The target was a MarR family DNA-binding transcriptional regulator from Streptomyces netropsis: MTTTATTAPANPDNTAVATQPIGYWSTATSKTVLQYIQSAMARLDITQPHWWVINHVNDSDEGLTRDELRVRLGVFVDNGQEMVGRAADGLLARGWLTADATGRLRLTDTGQEARGLIKERVDGLRAEIHEGIPDEEYVIALSVLQRMIRNVEAKAAQA

The starting design was a 63-residue minibinder: MSSPLVEMFQKMMEEALEDNLSDSTVIAIIRYFIAESPDGDELVEIIDIGHDFWEEMQRRRRR

Here is the predicted structure of the unmutated complex.
């Protein structure tokens, strides 16, 4: 007797889950995580380009010019040449950065204090996002995603 | 000595070159690592490593 394909198939949850498309979950994860991070920064009145500028200037012994920042950082955000420049300009206007006679930017005392407060909040975001997820499960998830990317890229390159 | 995250990122960039991953895939990986909010010192290292690998990929593609 067969209560076959016209009835509900045997339904071990792993089999049903394995048929789900990776694209929905990977896209939803990326959007949700990025929105959370961006919202946390927005509550601190910054964007990611602001944060990148603050940290690069803080790391530099001699300071960095606006143009050096645009070259280093601009590729990492859409419209990055404009966005990095606007971030540097905004930080100058806030008094978080100062420029010397050669245009090299450095953090002011106010900027250093702001960086400290922002760093405290931002450093905690990863732990919040990862809460309750063992490292070994996370490594498996990353490994699966990386392998799928490599499979696809290898197949596409064969054409 | 770099942090474990920075060392892992370096390895991922080297593997991306070995595997000939597309520009769009590589830049997405770099952007996500930057956005994952590593501490300030790690962030600068990751950006600098990512920038150098991106420039190397662009140099290879122009040959």
């Amino acid at each position: 007797m067969t209560t076959t394909a016209t009835t509900a198939p045997a339904n071990p949850d792993n089999t049903a889950v394995a048929t789900q498309p990776i694209g929905y979950w990977s896209t939803a994860t990326s959007k949700t995580v990025l929105q959370y991070i961006q919202s946390a920064m927005a509550r601190l009145d910054i964007t990611q380009p602001h944060w990148w500028v603050i940290n690069h200037v803080n790391d530099s012994d001699e300071g960095l010019t606006r143009d050096e920042l645009r070259v280093r950082l601009g590729v990492f955000v859409d419209n990055g040449q404009e966005m990095v420049g606007r971030a540097a300009d905004g930080l100058l206007a806030r008094g978080w950065l100062t420029a010397d006679a050669t245009g090299r930017l450095r953090l002011t005392d106010t900027g250093q204090e702001a960086r400290g407060l922002i760093k405290e909040r931002v450093d905690g975001l990863r732990a919040e996002i990862h809460e309750g997820i063992p490292d070994e499960e996370y490594v498996i998830a990353l490994s699966v995603l990386q392998r799928m990317i490599r499979n696809v890229e290898a197949k596409a390159a064969q054409a | 000595m770099s942090s474990p995250l920075v060392e892992m990122f370096q390895k991922m960039m080297e593997e991306a070159l070995e595997d000939n991953l597309s520009d769009s895939t590589v830049i997405a990986i770099i952007r996500y690592f930057i956005a994952e909010s590593p501490d300030g010192d790690e962030l600068v290292e990751i950006i600098d490593i990512g920038h150098d690998f991106w420039e190397e990929m662009q140099r290879r593609r122009r040959r």

The site was largely helical. It included the target's Trp51, Trp52, His56 and Leu73, a loop bearing Val75 and Phe76, and charged residues such as Arg72, Arg150 and Glu153. The binder met it mainly with its second and third helices. Each round was compared with the best design so far, called the parent sequence. All structures and effects on binding described here were computed, and none was measured.

In the first round, Ile47Phe was predicted to stabilize the complex. Ile47, on the binder's third helix, had rested against the target's Trp52, His56, Leu73 and Phe76, and phenylalanine kept the same neighbours. Its broad ring probably filled this largely aromatic pocket more completely. Nearby, binder His51 gained a hydrogen bond to the backbone of target Arg72, while binder Asp48 lost one to target His56. The variant became the parent sequence.

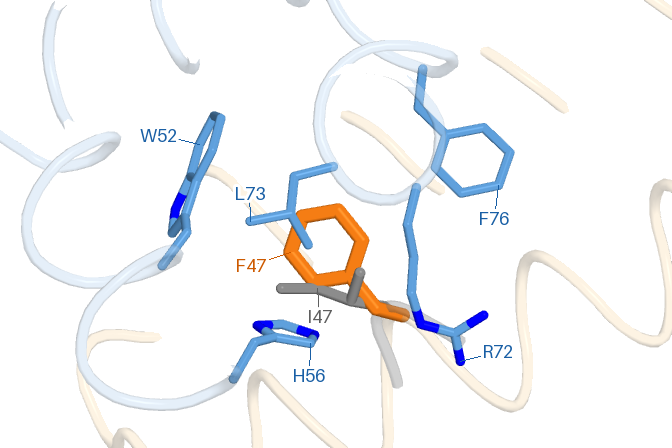
Ile47Phe is shown with target Trp52, His56, Leu73 and Phe76, with the old side chain in gray, the new one in orange and target residues in blue. The close-ups each come from a single predicted structure, whose polar contacts are dashed; the discussion ignores those that don't recur across predictions.

Gly50Ala, also on the third helix, was predicted to be very harmful. The glycine had only grazed target Phe76, and the variant could not be placed on the target with confidence, leaving no reliable contacts to explain the loss.

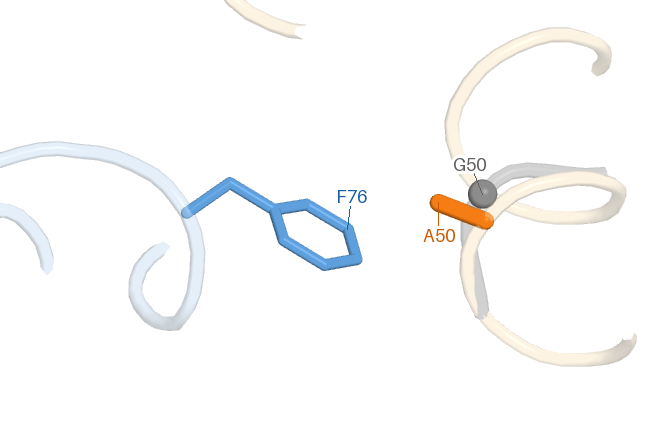
Gly50Ala is shown near target Phe76, with the variant laid onto the earlier design's pose.

With Glu36His, the modelled interface neither improved nor deteriorated appreciably. This residue of the binder's second helix exchanged a contact with target Val33 for one with Leu34, apparently an even trade. The swap was not kept.

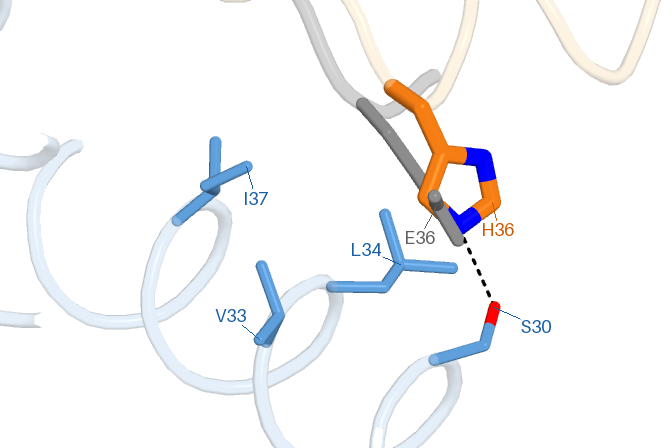
Glu36His is shown with target Ser30, Val33, Leu34 and Ile37.

Ile27Val + Phe33Leu was predicted to destabilize the complex greatly. Both swaps shortened hydrophobic side chains on the second helix. Valine scarcely reached target Phe76, against which Ile27 had rested, and leucine lost the contact of Phe33 with target Leu142. Reduced nonpolar contact was a plausible cause, though the loss could not be assigned to either swap.

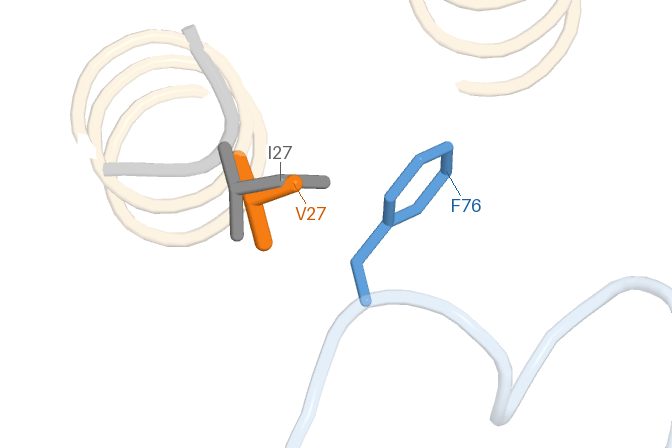
Ile27Val is shown beside target Phe76.

Met12Leu was predicted to be harmless, but brought no gain and was set aside. On the binder's first helix, leucine lay against target Gln146 just as methionine had, so one medium-sized nonpolar side chain seemed to serve as well as the other.

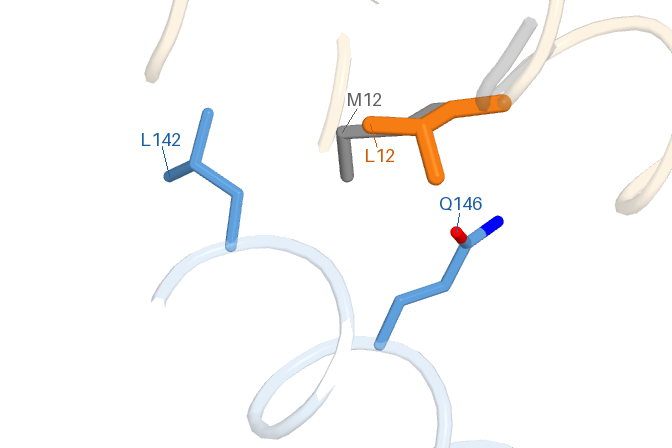
Met12Leu is shown with target Leu142 and Gln146.

Pro38Leu left the predicted stability about where it was, and the proline stayed. In the loop between the binder's second and third helices, Pro38 had touched target Ile37 and Leu125, whereas leucine touched Ile37, Val122 and Arg126. Both made a backbone hydrogen bond to target Trp51, which may explain why the side chain could be exchanged.

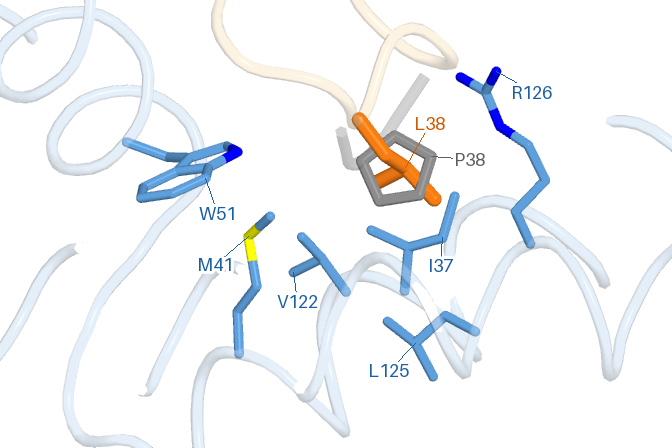
Pro38Leu is shown with target Ile37, Trp51, Val122, Leu125 and Arg126.

The modelled interface deteriorated with Glu42Tyr. Glu42, early in the third helix, had formed a salt bridge with target Arg126, while the neutral tyrosine found no lasting partner. Binder Asp41 also lost its salt bridge to target Arg115 and came close to the like-charged Asp123. Poorer charge pairing along this stretch probably accounted for the result.

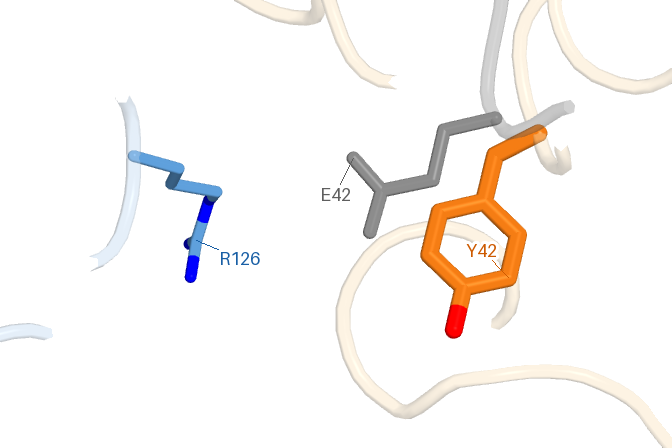
Glu42Tyr is shown beside target Arg126.

Leu21Lys + Arg31Gln was predicted to be helpful. In the loop after the binder's first helix, Leu21 had leaned on target Arg150, and lysine instead formed a salt bridge with target Glu153. On the second helix, glutamine kept the hydrogen bond of Arg31 to the backbone of target Phe76, but gave up its packing with Phe76 and Val77 and its salt bridge to Asp78. Binder Asp19 also lost its salt bridge to target Arg150. The new charge pair may have outweighed these losses, but neither swap was tested alone. Both joined Phe47 in the parent sequence.

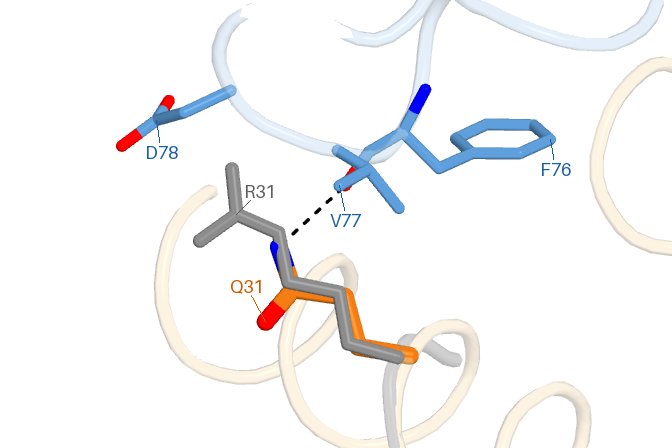
Arg31Gln is shown with target Phe76, Val77 and Asp78.

Thr25Glu + Gly50Ala made little difference to the modelled interface and was not carried forward. Position 25, on the second helix, had no persistent contact with the target before or after. Ala50 settled against target Phe76 as binder Ile34 lost touch with that ring, so one contact may simply have replaced another.

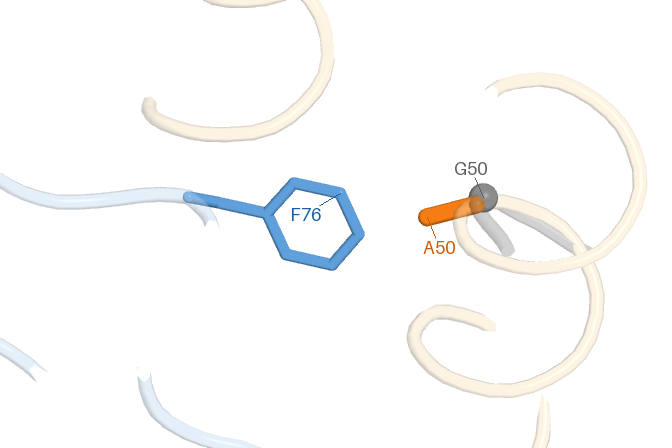
Gly50Ala is shown against target Phe76.

Glu36His, tried on the new parent sequence, was again predicted to be neutral. Glutamate had only brushed target Ser30, Val33 and Ile37, while histidine made fuller contact with Ser30, Val33 and Leu34. Closer contact with this target helix brought no evident benefit, and glutamate remained.

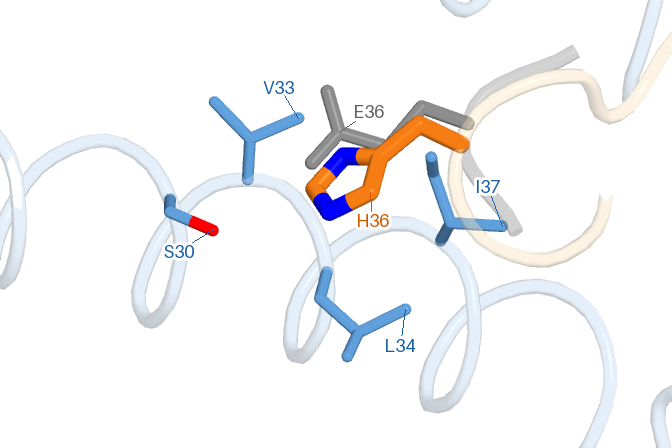
Glu36His is shown alongside target Ser30, Val33, Leu34 and Ile37.

Ile27Leu + His51Arg was predicted to be harmless, without displacing the parent sequence. Leucine, the same size as isoleucine, maintained the contact with target Phe76. On the third helix, arginine preserved the packing of His51 with target Arg72 and the hydrogen bond to its backbone, but no longer touched Val75 or Phe76.

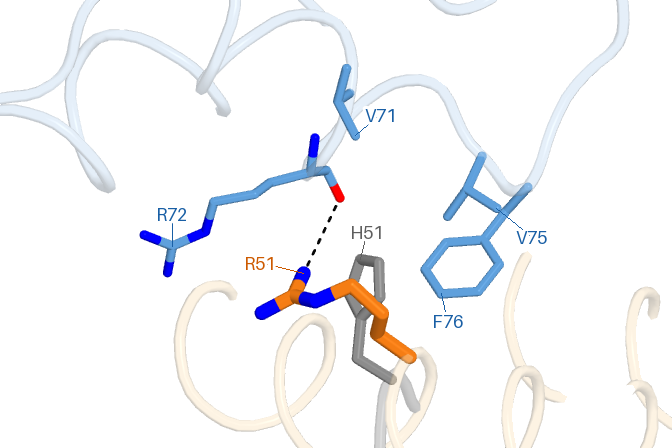
His51Arg is shown with target Arg72, Val75 and Phe76.

His51Arg alone also left the predicted stability essentially unchanged and was not adopted. The backbone hydrogen bond survived again, although the new positive charge sat near that of target Arg72. The contacts of histidine with target Val75 and Phe76 thus appeared dispensable.

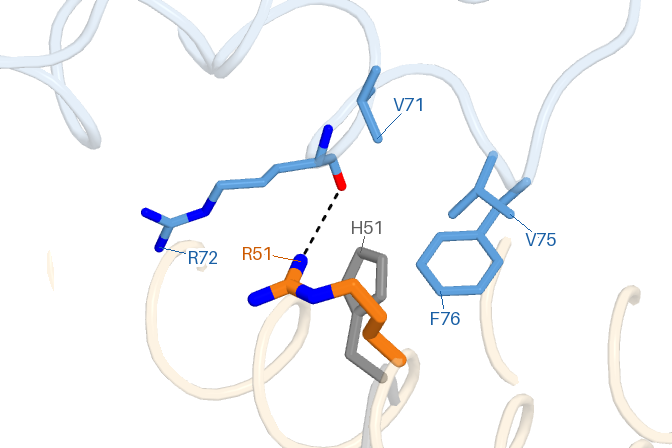
His51Arg is shown near target Val71, Arg72, Val75 and Phe76.

Gly50Ala by itself was predicted to be neutral on this parent sequence, and glycine was retained. The added methyl group met target Phe76, while binder Ile27 lost contact with it. Because the same swap had been predicted to be very harmful before Leu21Lys + Arg31Gln, its effect seemed to depend on the rest of the binder, for reasons the contacts did not reveal.

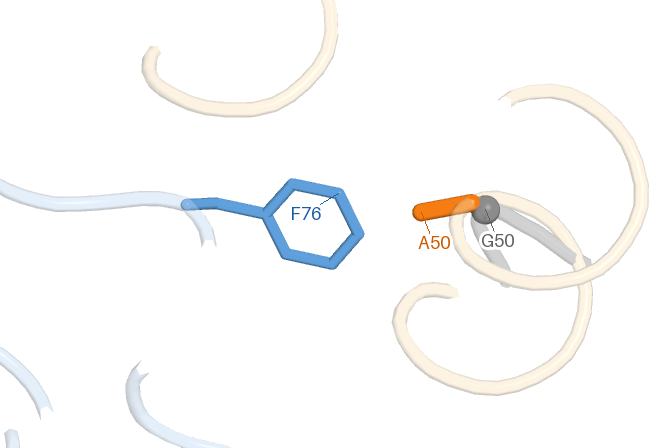
Gly50Ala is shown next to target Phe76.

Phe47Ile, a return to the starting residue, was predicted to destabilize the complex severely. Isoleucine still touched target Trp52, His56, Leu73 and Phe76, but binder Trp54 lost its contact with Phe76. As in the first round, the result suggested that how well a side chain filled this pocket mattered more than which residues it reached.

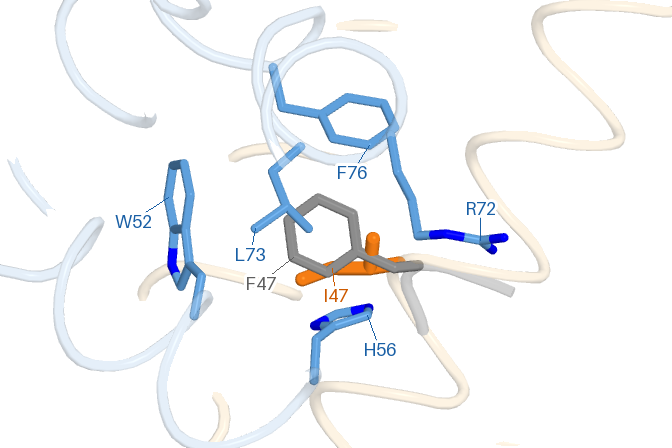
Phe47Ile is shown among target Trp52, His56, Leu73 and Phe76.

With Phe47Leu, the modelled interface deteriorated sharply. Leucine also kept the pocket's partners, yet the backbone hydrogen bonds from binder Ala35 to target Gln48 and from binder Pro38 to target Trp51 disappeared. Neither aliphatic residue matched phenylalanine, which pointed to a need for its size, its flat aromatic face, or both.

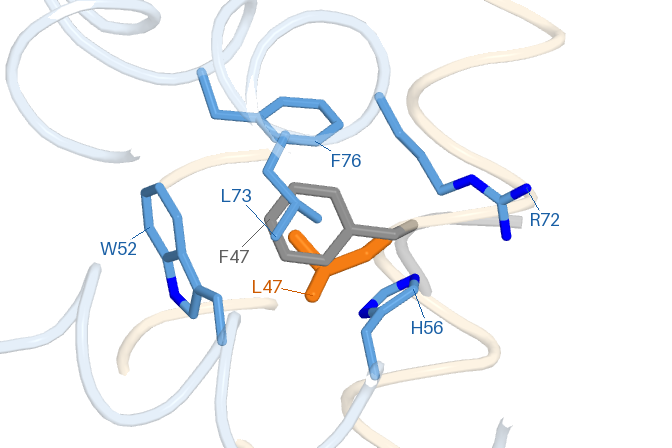
Phe47Leu is shown among target Trp52, His56, Leu73 and Phe76.

The pair Glu36His + Arg63Gln had no clear effect on predicted stability and was dropped. Histidine once more lay against target Ser30, Val33 and Leu34. Position 63, the binder's last residue, stayed out of regular contact with the target as either arginine or glutamine.

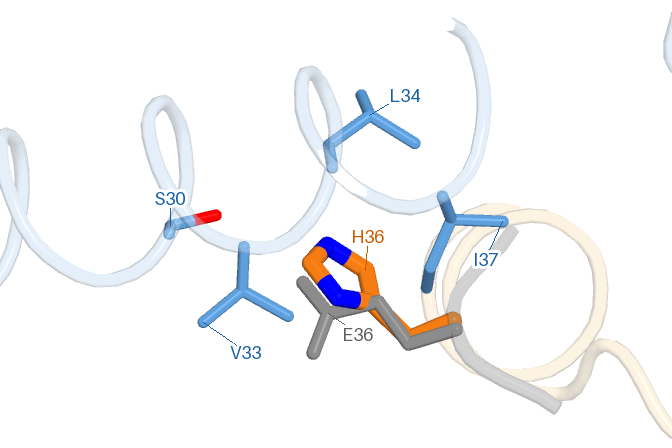
Glu36His is shown facing target Ser30, Val33, Leu34 and Ile37.

Tyr32Leu + Asp39His was predicted to be highly harmful. Position 32, on the second helix, only skimmed target Ser30 in either form. In the following loop, Asp39 had formed a salt bridge with target Lys119 while lying close to the like-charged Asp123. Histidine touched and hydrogen-bonded to Asp123 but forfeited the bridge. That may have been a poor trade, although removing the tyrosine could also have contributed.

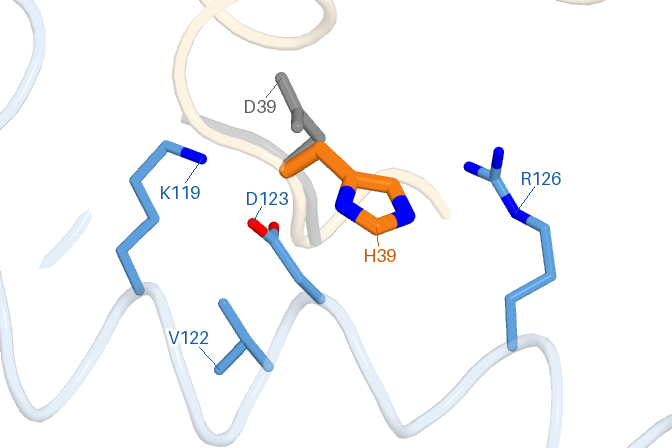
Asp39His is shown with target Lys119, Val122, Asp123 and Arg126.

A large destabilization was predicted for Val44Tyr. Val44, on the third helix, had fitted against target Asn55, His56 and Asp59. Tyrosine lost the contact with Asn55, and binder Asp41 moved near the like-charged target Asp59. The long ring was probably too bulky to sit where the compact valine had.

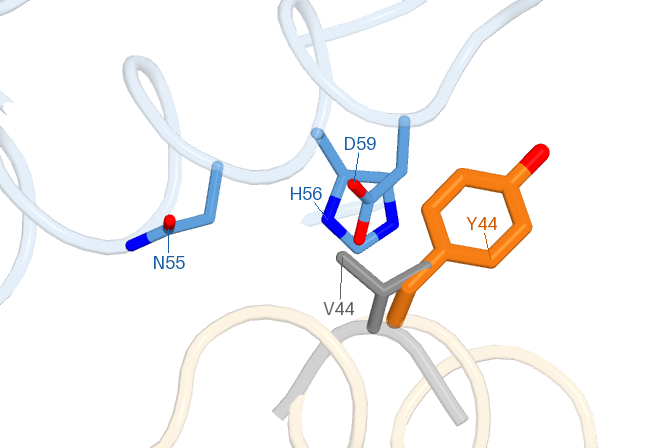
Val44Tyr is shown with target Asn55, His56 and Asp59.

Leu43Phe was predicted to harm the complex substantially. Leu43, on the same helix, had nestled against target Trp51 and Trp52, whereas phenylalanine contacted only Trp52. The hydrogen bond from binder Ala35 to target Gln48 and the salt bridge from binder Asp41 to target Arg115 were lost as well. The rigid ring seemed to suit the tryptophans less well than the branched leucine, and to unsettle the surrounding contacts.

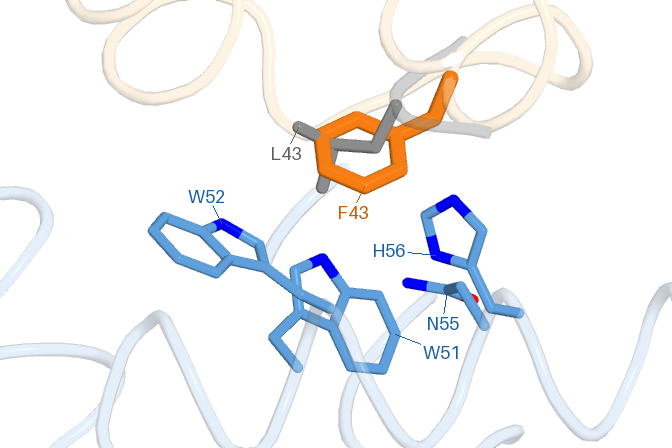
Leu43Phe is shown with target Trp51, Trp52, Asn55 and His56.

The best design overall carried Leu21Lys + Arg31Gln + Ile47Phe. Its interface was modelled with confidence and was predicted to be far better than that of the starting design.

Its sequence was: MSSPLVEMFQKMMEEALEDNKSDSTVIAIIQYFIAESPDGDELVEIFDIGHDFWEEMQRRRRR

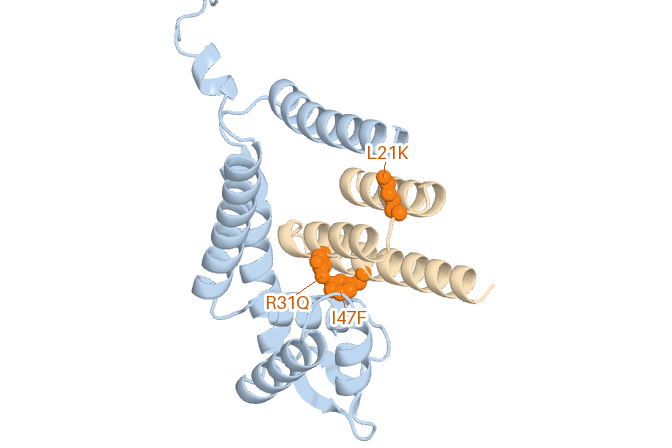
The final complex is shown with the target in pale blue, the binder in pale orange and the side chains that differ from the start as orange spheres.

Against this target, the predictions favored a hydrophobic core of closely matched shape. Binder position 47 did best with phenylalanine, set among target Trp52, His56, Leu73 and Phe76. Rings were not welcome everywhere, since leucine was preferred at 43, against target Trp51 and Trp52, and compact valine at 44, against target Asn55, His56 and Asp59. The binder's Ile27, Ile30, Ile34 and Trp54 completed the nonpolar surface around target Phe76.

Around that core, the predictions favored complementary charge, with acidic binder residues at 39 and 42, near target Lys119 and Arg126, though the evidence for 39 came from a paired swap. Lysine at 21, facing target Glu153, and glutamine at 31, bonded to the backbone of target Phe76, were supported only as a pair. Binder positions 12, 36, 38 and 51 tolerated the alternatives tried, without gain. The changes to avoid were isoleucine or leucine at 47, aromatic bulk at 43 or 44, tyrosine at 42, and the combinations Ile27Val + Phe33Leu and Tyr32Leu + Asp39His. Alanine at 50 offered no predicted advantage and was tolerated in only one of the parent sequences in which it was tried.